# Side-chain changes in an antibody Fv against a Parcubacteria ABM domain-containing protein

Target, an ABM domain-containing protein from the Parcubacteria group: MYIVRETFIAKPGRAGELAQLMKKEMENWKEFKGHVLLDMVTDYNKIVVEYEIKSLAEFEKMMTDYKKDQAKSKSKKPPKYTELYQTGGREIYRIV

Starting Fv, numbered sequentially along each chain: VH: EVQLQESGPSLVKPSQTLSLTCSVTGDSITSKKRNWIRKFPGNKLEYMGYISYNGVTDYSPSLKSRISITRDTSKNQHYLQLNSVTSEDTATYYCASPRGKGYNDFAYWGQGTTLTVSS VL: DIVMTQSHKFMSTSVGHRVSITCKASQDIYFFIAWYQQKPGQSPKLLIYWLDYQNTGVPDRFTGSGSGTDFTLTISNVQSEDLADYFCQQGLSRPLTFGGGTKLEIK

Computed backbone of the complex, before any changes:
């Protein structure tokens, strides 16, 4: 079992919007245990999305499927979340 | 190409159960949430509820005591059941589906079926 | 429930003109707004989602704008085929809710 932590630093004034978007994405993942978190103390505008995966192969498949879906997109605009954040990162932790 | 088609009776008597079918072609019924929306004679749209890809349902609070949404994956169909109908349930009923997984905007609609509740 | 209000039930315009249809939400819905067109005898058609994203196949003359609680669908260069009812819809919280609609008439 692994925990994936996606961290975003939202643009000024956009943290609420980004959190709501990510929360909507998580509401449709009834199979996955996850949370959308707002940093209240250290970094302004920091949003963290945490969720569990069974294996790194599962994560690889998720990323591959995401890329395929993006390639099929007919929208002239980039994905909505790209408008809302400045920087981000991913950490993957193994549960011992 | 994704297509949705509603079917069912056009007339139901008060206190009876309304039952409608949505047939889906060009897409698997489990790929997206499958929703029901109705339009009243006064041009008002009302969201009714959905069944998700894993069979979990969610219903609007005003309908929760009377509504049931089910599916048959082998037929690629989902169903609306509304119990104890009154004349206030007279409406055009639509099945609808979002652009993709996790969205709340409806890109696909059936043609709609008008149902009258009358003695 | 989030109430979506379209203050004008009817609007009238001429081919080639610009028209703006407004929608007000009872609370901040951020960018979680969609617009639908329903022509006589047809089902609703998604025009705009996430405030200003056009759905596939929608002409460029349809644009969305606004923020927070105040939103506008703008139709530039109106065509005779734009005769329809137009509905806004919030996608932020359940139950999802629609505006009361605006009927656009073409002279």
């Amino acid at each position: 079992m692994y925990i994936v932590r996606e961290t975003f630093i939202a643009k000024p004034g956009r943290a609420g919007e980004l959190a709501q978007l990510m929360k909507k994405e998580m509401e449709n993942w009834k199979e996955f245990k996850g949370h959308v978190l707002l940093d209240m103390v250290t970094d302004y505008n920091k949003i963290v999305v945490e969720y569990e995966i069974k294996s790194l192969a599962e994560f690889e498949k998720m990323m591959t499927d995401y890329k395929k879906d993006q390639a099929k997109s007919k929208s002239k605009k980039p994905p909505k979340y790209t408008e809302l954040y400045q920087t981000g990162g991913r950490e993957i932790y193994r549960i011992v | 190409e994704v297509q949705l088609q509603e079917s069912g009776p056009s007339l139901v008597k008060p206190s009876q159960t309304l039952s409608l079918t949505c047939s889906v072609t060009g897409d698997s019924i489990t790929s997206k949430k499958r929703n029901w929306i109705r339009k009243f004679p006064g041009n008002k749209l009302e969201y009714m509820g959905y069944i998700s890809y894993n069979g979990v349902t969610d219903y609007s609070p005003s309908l929760k005591s009377r509504i049931s949404i089910t599916r048959d994956t082998s037929k690629n169909q989902h169903y609306l059941q509304l119990n104890s109908v009154t004349s206030e349930d007279t409406a055009t009923y639509y099945c609808a589906s979002p652009r993709g997984k996790g969205y709340n905007d409806f890109a696909y609609w059936g043609q709609g079926t008008t149902l009258t509740v009358s003695s | 429930d989030i109430v979506m209000t379209q203050s004008h039930k009817f609007m009238s315009t001429s081919v080639g003109h610009r028209v703006s249809i407004t929608c007000k939400a009872s609370q901040d819905i951020y960018f979680f707004i969609a617009w639908y067109q329903q022509k006589p005898g047809q089902s609703p058609k998604l025009l705009i989602y996430w405030l200003d994203y056009q759905n596939t196949g929608v002409p460029d003359r349809f644009t969305g704008s606004g923020s927070g609680t105040d939103f506008t669908l703008t139709i530039s260069n109106v065509q005779s085929e734009d005769l329809a009812d137009y509905f806004c819809q919030q996608g932020l919280s359940r139950p999802l809710t629609f505006g009361g609609g605006t009927k656009l008439e073409i002279k």

All structures and outcomes here come from a prediction model, not from measurement, and real binding may differ.

## Variant 1

With heavy-chain K101R and light-chain W50E, the predicted hold on the target was weaker. In the parent sequence, CDR-H3 Lys101 had no stable contact, while CDR-L2 Trp50 lay against target Leu21 and Lys80. The variant could not be placed reliably, but losing that broad ring plausibly hurt. Both changes were dropped.

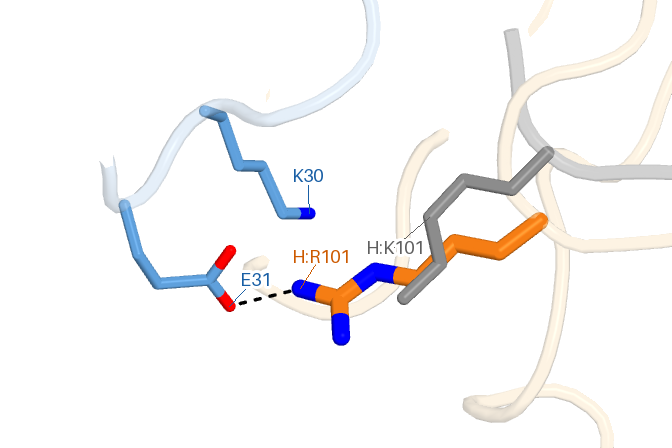
Heavy-chain K101R near target Lys30 and Glu31, with the old side chain gray, the new one orange and target residues blue. These views use one predicted model apiece and draw its polar contacts as dashes; the text goes by what most predictions agree on, which may be fewer bonds.

## Variant 2

Given heavy-chain K33R and light-chain F31Y, the model expected greatly improved binding. CDR-H1 Lys33 had only grazed target Asn28. Arginine, with more hydrogen-bond donors, bonded to that residue's side chain and backbone and formed a salt bridge with target Glu31. In CDR-L1, Tyr31 kept only target Lys80 of the phenylalanine's partners.

The Fv also shifted, giving up some light-chain packing while heavy-chain Lys32 and Ser52 reached target Asp69 and Glu31. The new polar network may explain the gain, though neither change was isolated. This became the parent sequence.

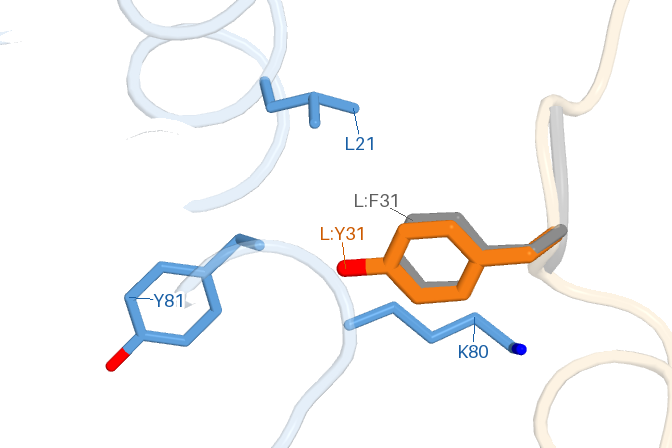
Light-chain F31Y by target Leu21, Lys80 and Tyr81, with the old binder laid onto the new pose.

## Variant 3

Heavy-chain R33H and N104S likely disfavored complex formation strongly. Arg33 and CDR-H3 Asn104 had both hydrogen-bonded to target Asn28. No dependable structure emerged, but both replacements are shorter, and mostly neutral histidine would poorly replace the salt bridge to target Glu31. Neither was kept.

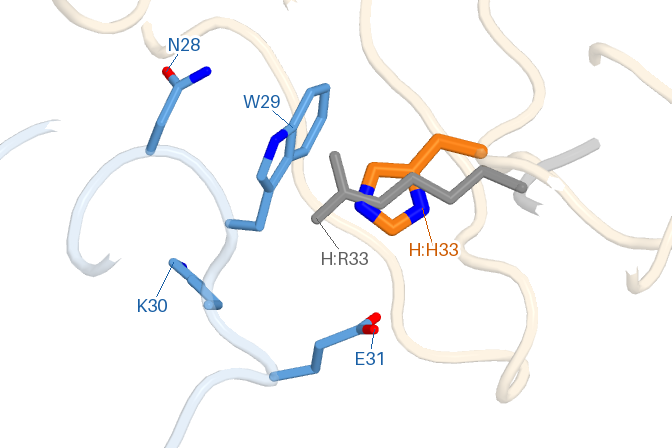
Heavy-chain R33H beside target Asn28, Trp29, Lys30 and Glu31.

## Variant 4

In the light-chain W50I and R94W variant, the predicted hold was far weaker. Trp50 had rested on target Pro79, and CDR-L3 Arg94 had bonded to the backbone of target Glu27. The placement was uncertain, but isoleucine lacks the flat face that suits proline, and tryptophan lacks arginine's flexible reach. The parent sequence stood.

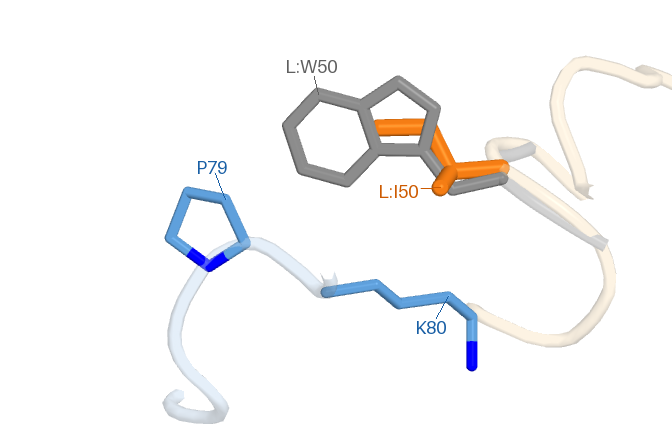
Light-chain W50I near target Pro79 and Lys80, laid onto the parent's pose.

## Variant 5

Given heavy-chain R99K and light-chain L92F, expected binding was greatly diminished. CDR-H3 Arg99 had merely brushed target Asp69, and CDR-L3 Leu92 had leaned on target Lys24. These modest contacts do not explain the loss, and the variant's position was unresolved. It was discarded.

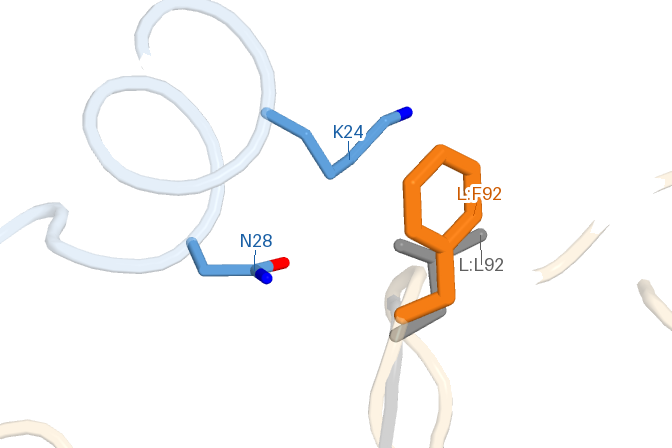
Light-chain L92F near target Lys24 and Asn28.

## Variant 6

Light-chain D52L and Y53F likely worked heavily against complex formation. In CDR-L2, Asp52 had formed a salt bridge with target Lys80, while Tyr53 lay along target Lys77 and Lys80 and bonded to the Pro78 backbone. The model found no convincing arrangement, perhaps because this lysine-rich patch needed the deleted charge or hydroxyl. Both were dropped.

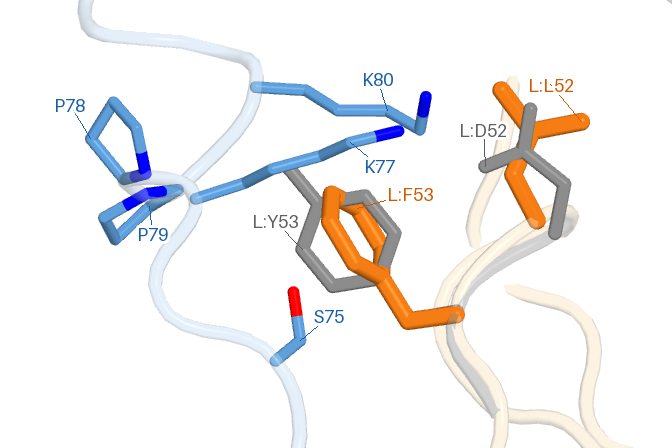
Light-chain D52L and Y53F by target Lys77, Pro78 and Lys80, laid onto the parent's pose.

## Variant 7

With heavy-chain S52N and light-chain Y30T, the modelled hold was much weaker. CDR-H2 Ser52 had hydrogen-bonded to target Glu31, and CDR-L1 Tyr30 had covered target Leu21. Asparagine may crowd the first site and threonine fall short of the second, though there was no trustworthy structure to check. Neither carried forward.

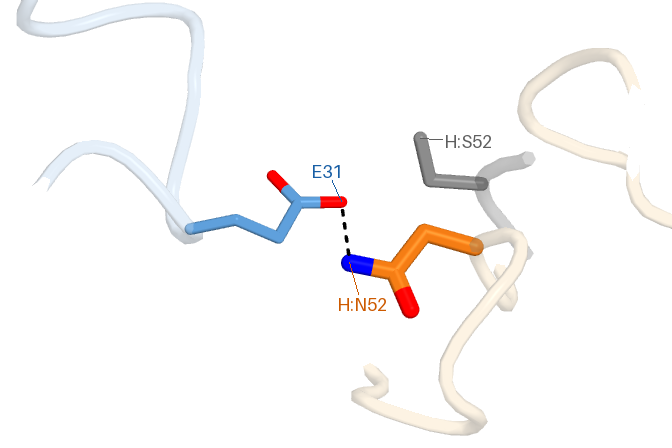
Heavy-chain S52N next to target Glu31.

## Variant 8

Given heavy-chain G102M and light-chain Y31Q, the model expected sharply diminished binding. The backbone of CDR-H3 Gly102 had bonded to target Asn28; methionine instead touched target Phe32. Gln31 met target Tyr81 rather than Lys80. The Fv moved, costing heavy-chain Arg33 a bond to Asn28 and heavy-chain Lys32 its salt bridge. The new packing apparently did not compensate, and the parent sequence stayed.

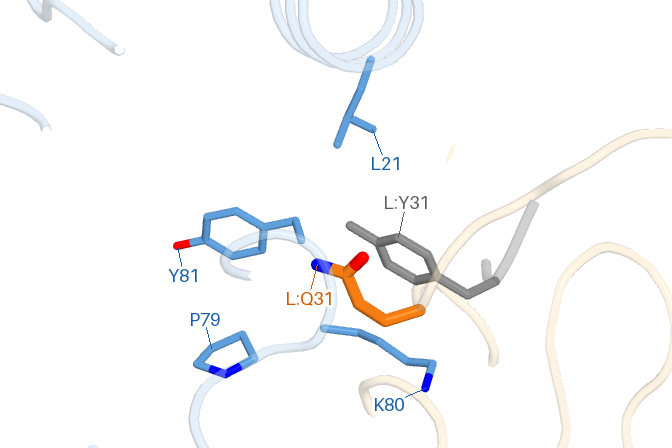
Light-chain Y31Q among target Leu21, Pro79, Lys80 and Tyr81.

## Variant 9

Heavy-chain S31N and K101R likely favored complex formation. CDR-H1 Ser31 had sat against target Asp65. The longer asparagine hydrogen-bonded to target Lys61, while heavy-chain Thr30 lost its backbone bond to that lysine.

Arg101 behaved much like the lysine it replaced, touching target Trp29 and Met62 and pairing with Asp65, despite the like charge of nearby Lys61. Either change could account for the gain. Both entered the parent sequence.

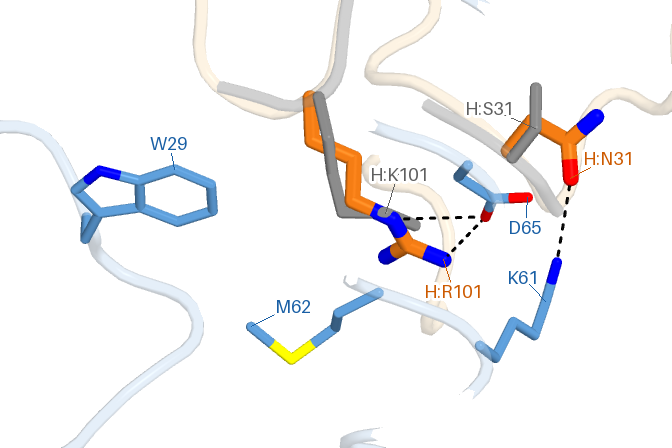
Heavy-chain S31N and K101R with target Trp29, Lys61, Met62 and Asp65.

## Variant 10

In the light-chain W50E and L92F variant, the predicted hold was far weaker. Glu50 traded tryptophan's contact with target Pro79 for packing and a backbone hydrogen bond at target Lys80. Phe92 still touched target Lys24. Heavy-chain Arg33 and Gly102 each lost a bond to target Asn28, suggesting that the disturbance spread across the interface. Neither change was kept.

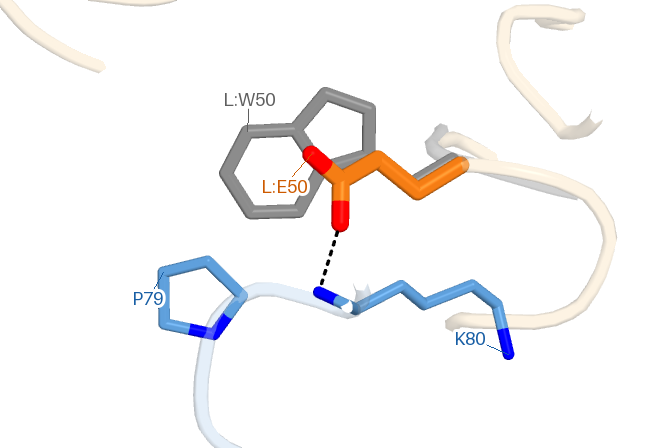
Light-chain W50E beside target Pro79 and Lys80.

## Variant 11

Given heavy-chain D58R and light-chain L92F, expected binding fell steeply. CDR-H2 Asp58 had formed a salt bridge with target Lys30, which arginine would probably repel, and Leu92 had contacted target Lys24. The complex was too uncertain to show new contacts, and the variant was set aside.

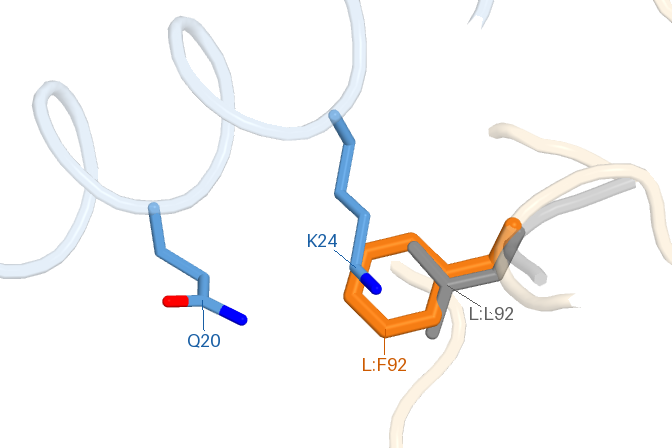
Light-chain L92F near target Gln20 and Lys24.

## Variant 12

Light-chain W50E and L51A likely disfavored the complex by a wide margin. Glu50 again bonded to the backbone of target Lys80 rather than covering Pro79, and Ala51 lost leucine's contact with Lys80. Heavy-chain Arg33, Gly102 and Asn104 each lost a bond to target Asn28, so CDR-L2 bulk may help seat the whole Fv. The parent sequence remained.

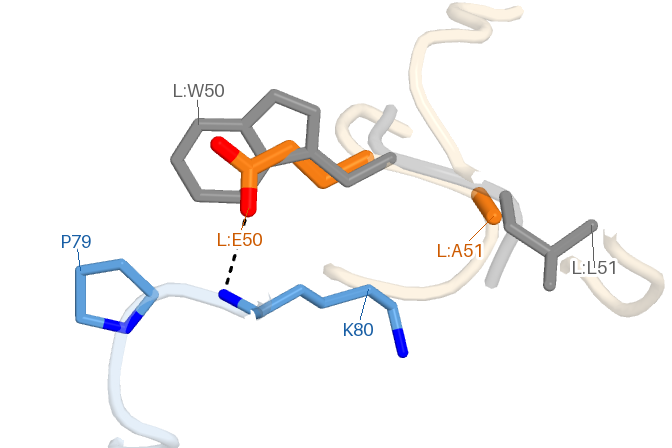
Light-chain W50E and L51A by target Pro79 and Lys80.

## Variant 13

With heavy-chain N31S and light-chain S93G, the computed hold was much weaker. Ser31 gave up asparagine's bond to target Lys61, although heavy-chain Thr30 regained its own. CDR-L3 position 93 went from no stable contact to skimming target Asn28, and light-chain Tyr49 lost its bond to target Ser73. Glycine may have loosened the loop, so the reversion cannot be blamed alone. Both were dropped.

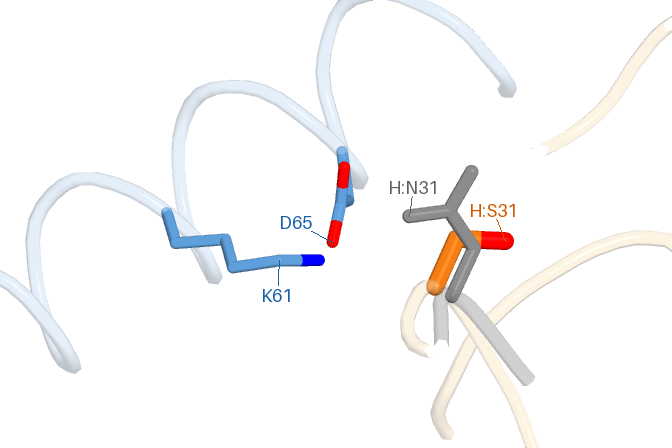
Heavy-chain N31S near target Lys61 and Asp65.

## Variant 14

Given heavy-chain D58R and light-chain S93G, the model expected greatly diminished binding and could not settle the Fv's position. Ser93 had no lasting target contact, whereas Asp58 had paired with target Lys30. Charge reversal was again a plausible cause, though both partner changes also appeared in other losing variants. Neither was retained.

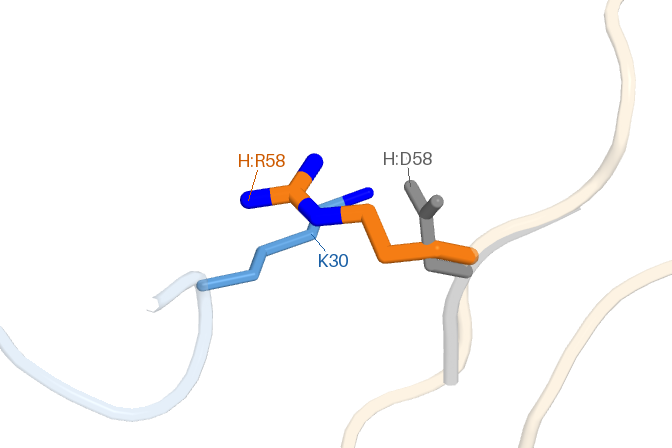
Heavy-chain D58R facing target Lys30, laid onto the parent's pose.

## Variant 15

Light-chain W50E and R94F likely hindered complex formation severely. Trp50 had covered target Pro79, and Arg94 in this parent sequence bonded to the backbone of target Asn28, which a phenylalanine side chain cannot do. No reliable model showed what replaced these contacts. The parent sequence stood.

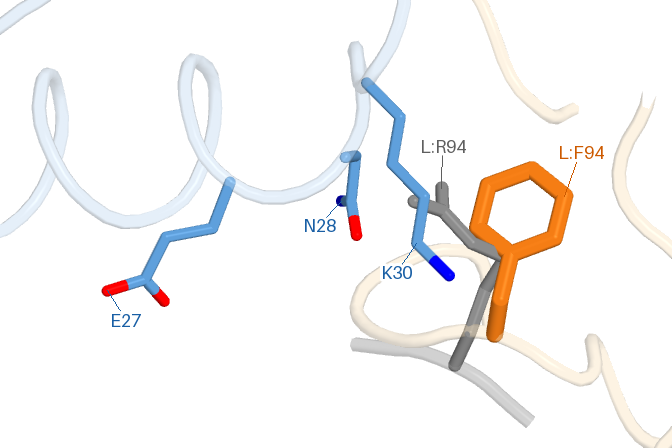
Light-chain R94F near target Glu27, Asn28 and Lys30.

## Variant 16

In the heavy-chain G102A and light-chain Y49F variant, the predicted hold was weaker. Ala102 lost glycine's backbone bond to target Asn28 and only grazed that region. Framework Phe49 still touched target Ser73 but, lacking a hydroxyl, no longer bonded to it. Gains elsewhere, including a bond from heavy-chain Tyr108 to target Lys72, seemingly fell short. Both changes were dropped.

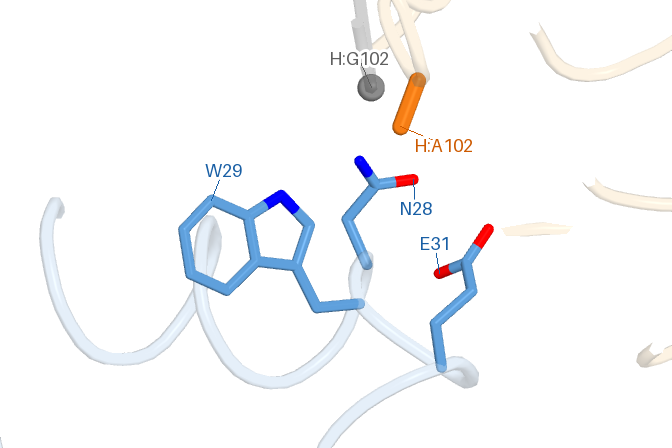
Heavy-chain G102A beside target Asn28, Trp29 and Glu31.

## What the predictions favor

The best design was variant 9, carrying heavy-chain S31N, K33R and K101R and light-chain F31Y. Its predicted binding was far better than the start's, with moderate confidence in the interface.

Final sequence: VH: EVQLQESGPSLVKPSQTLSLTCSVTGDSITNKRRNWIRKFPGNKLEYMGYISYNGVTDYSPSLKSRISITRDTSKNQHYLQLNSVTSEDTATYYCASPRGRGYNDFAYWGQGTTLTVSS VL: DIVMTQSHKFMSTSVGHRVSITCKASQDIYYFIAWYQQKPGQSPKLLIYWLDYQNTGVPDRFTGSGSGTDFTLTISNVQSEDLADYFCQQGLSRPLTFGGGTKLEIK

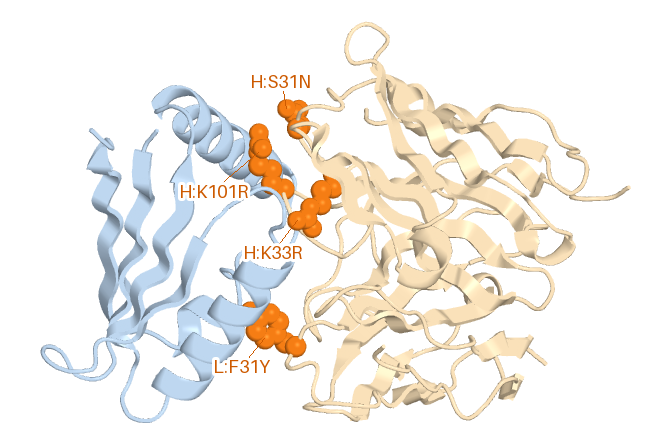
The final complex, with the target pale blue, the binder pale orange and changed side chains as orange spheres.

Because changes came in pairs, individual preferences are inferences. On the heavy chain, the predictions favor a polar network around target Asn28 and Glu31: arginine at 33, a small hydroxyl at 52, glycine at 102 and asparagine at 104. Asp58 complements target Lys30, while Asn31, Lys32 and Arg101 engage target Lys61, Asp69 and Asp65, respectively.

On the light chain, they favor aromatics at 30 to 32 over target Leu21, Trp50 on target Pro79, and Leu51, Asp52 and Tyr53 around target Lys80. Tyr49 and Arg94 supply further hydrogen bonds.

They argue against replacing light-chain Trp50 or Arg94, enlarging light-chain Leu92 or heavy-chain Gly102, putting glycine at light-chain 93, and removing the acids that face target lysines. Above all, they favor preserving the bonds to target Asn28, which several weaker variants lost.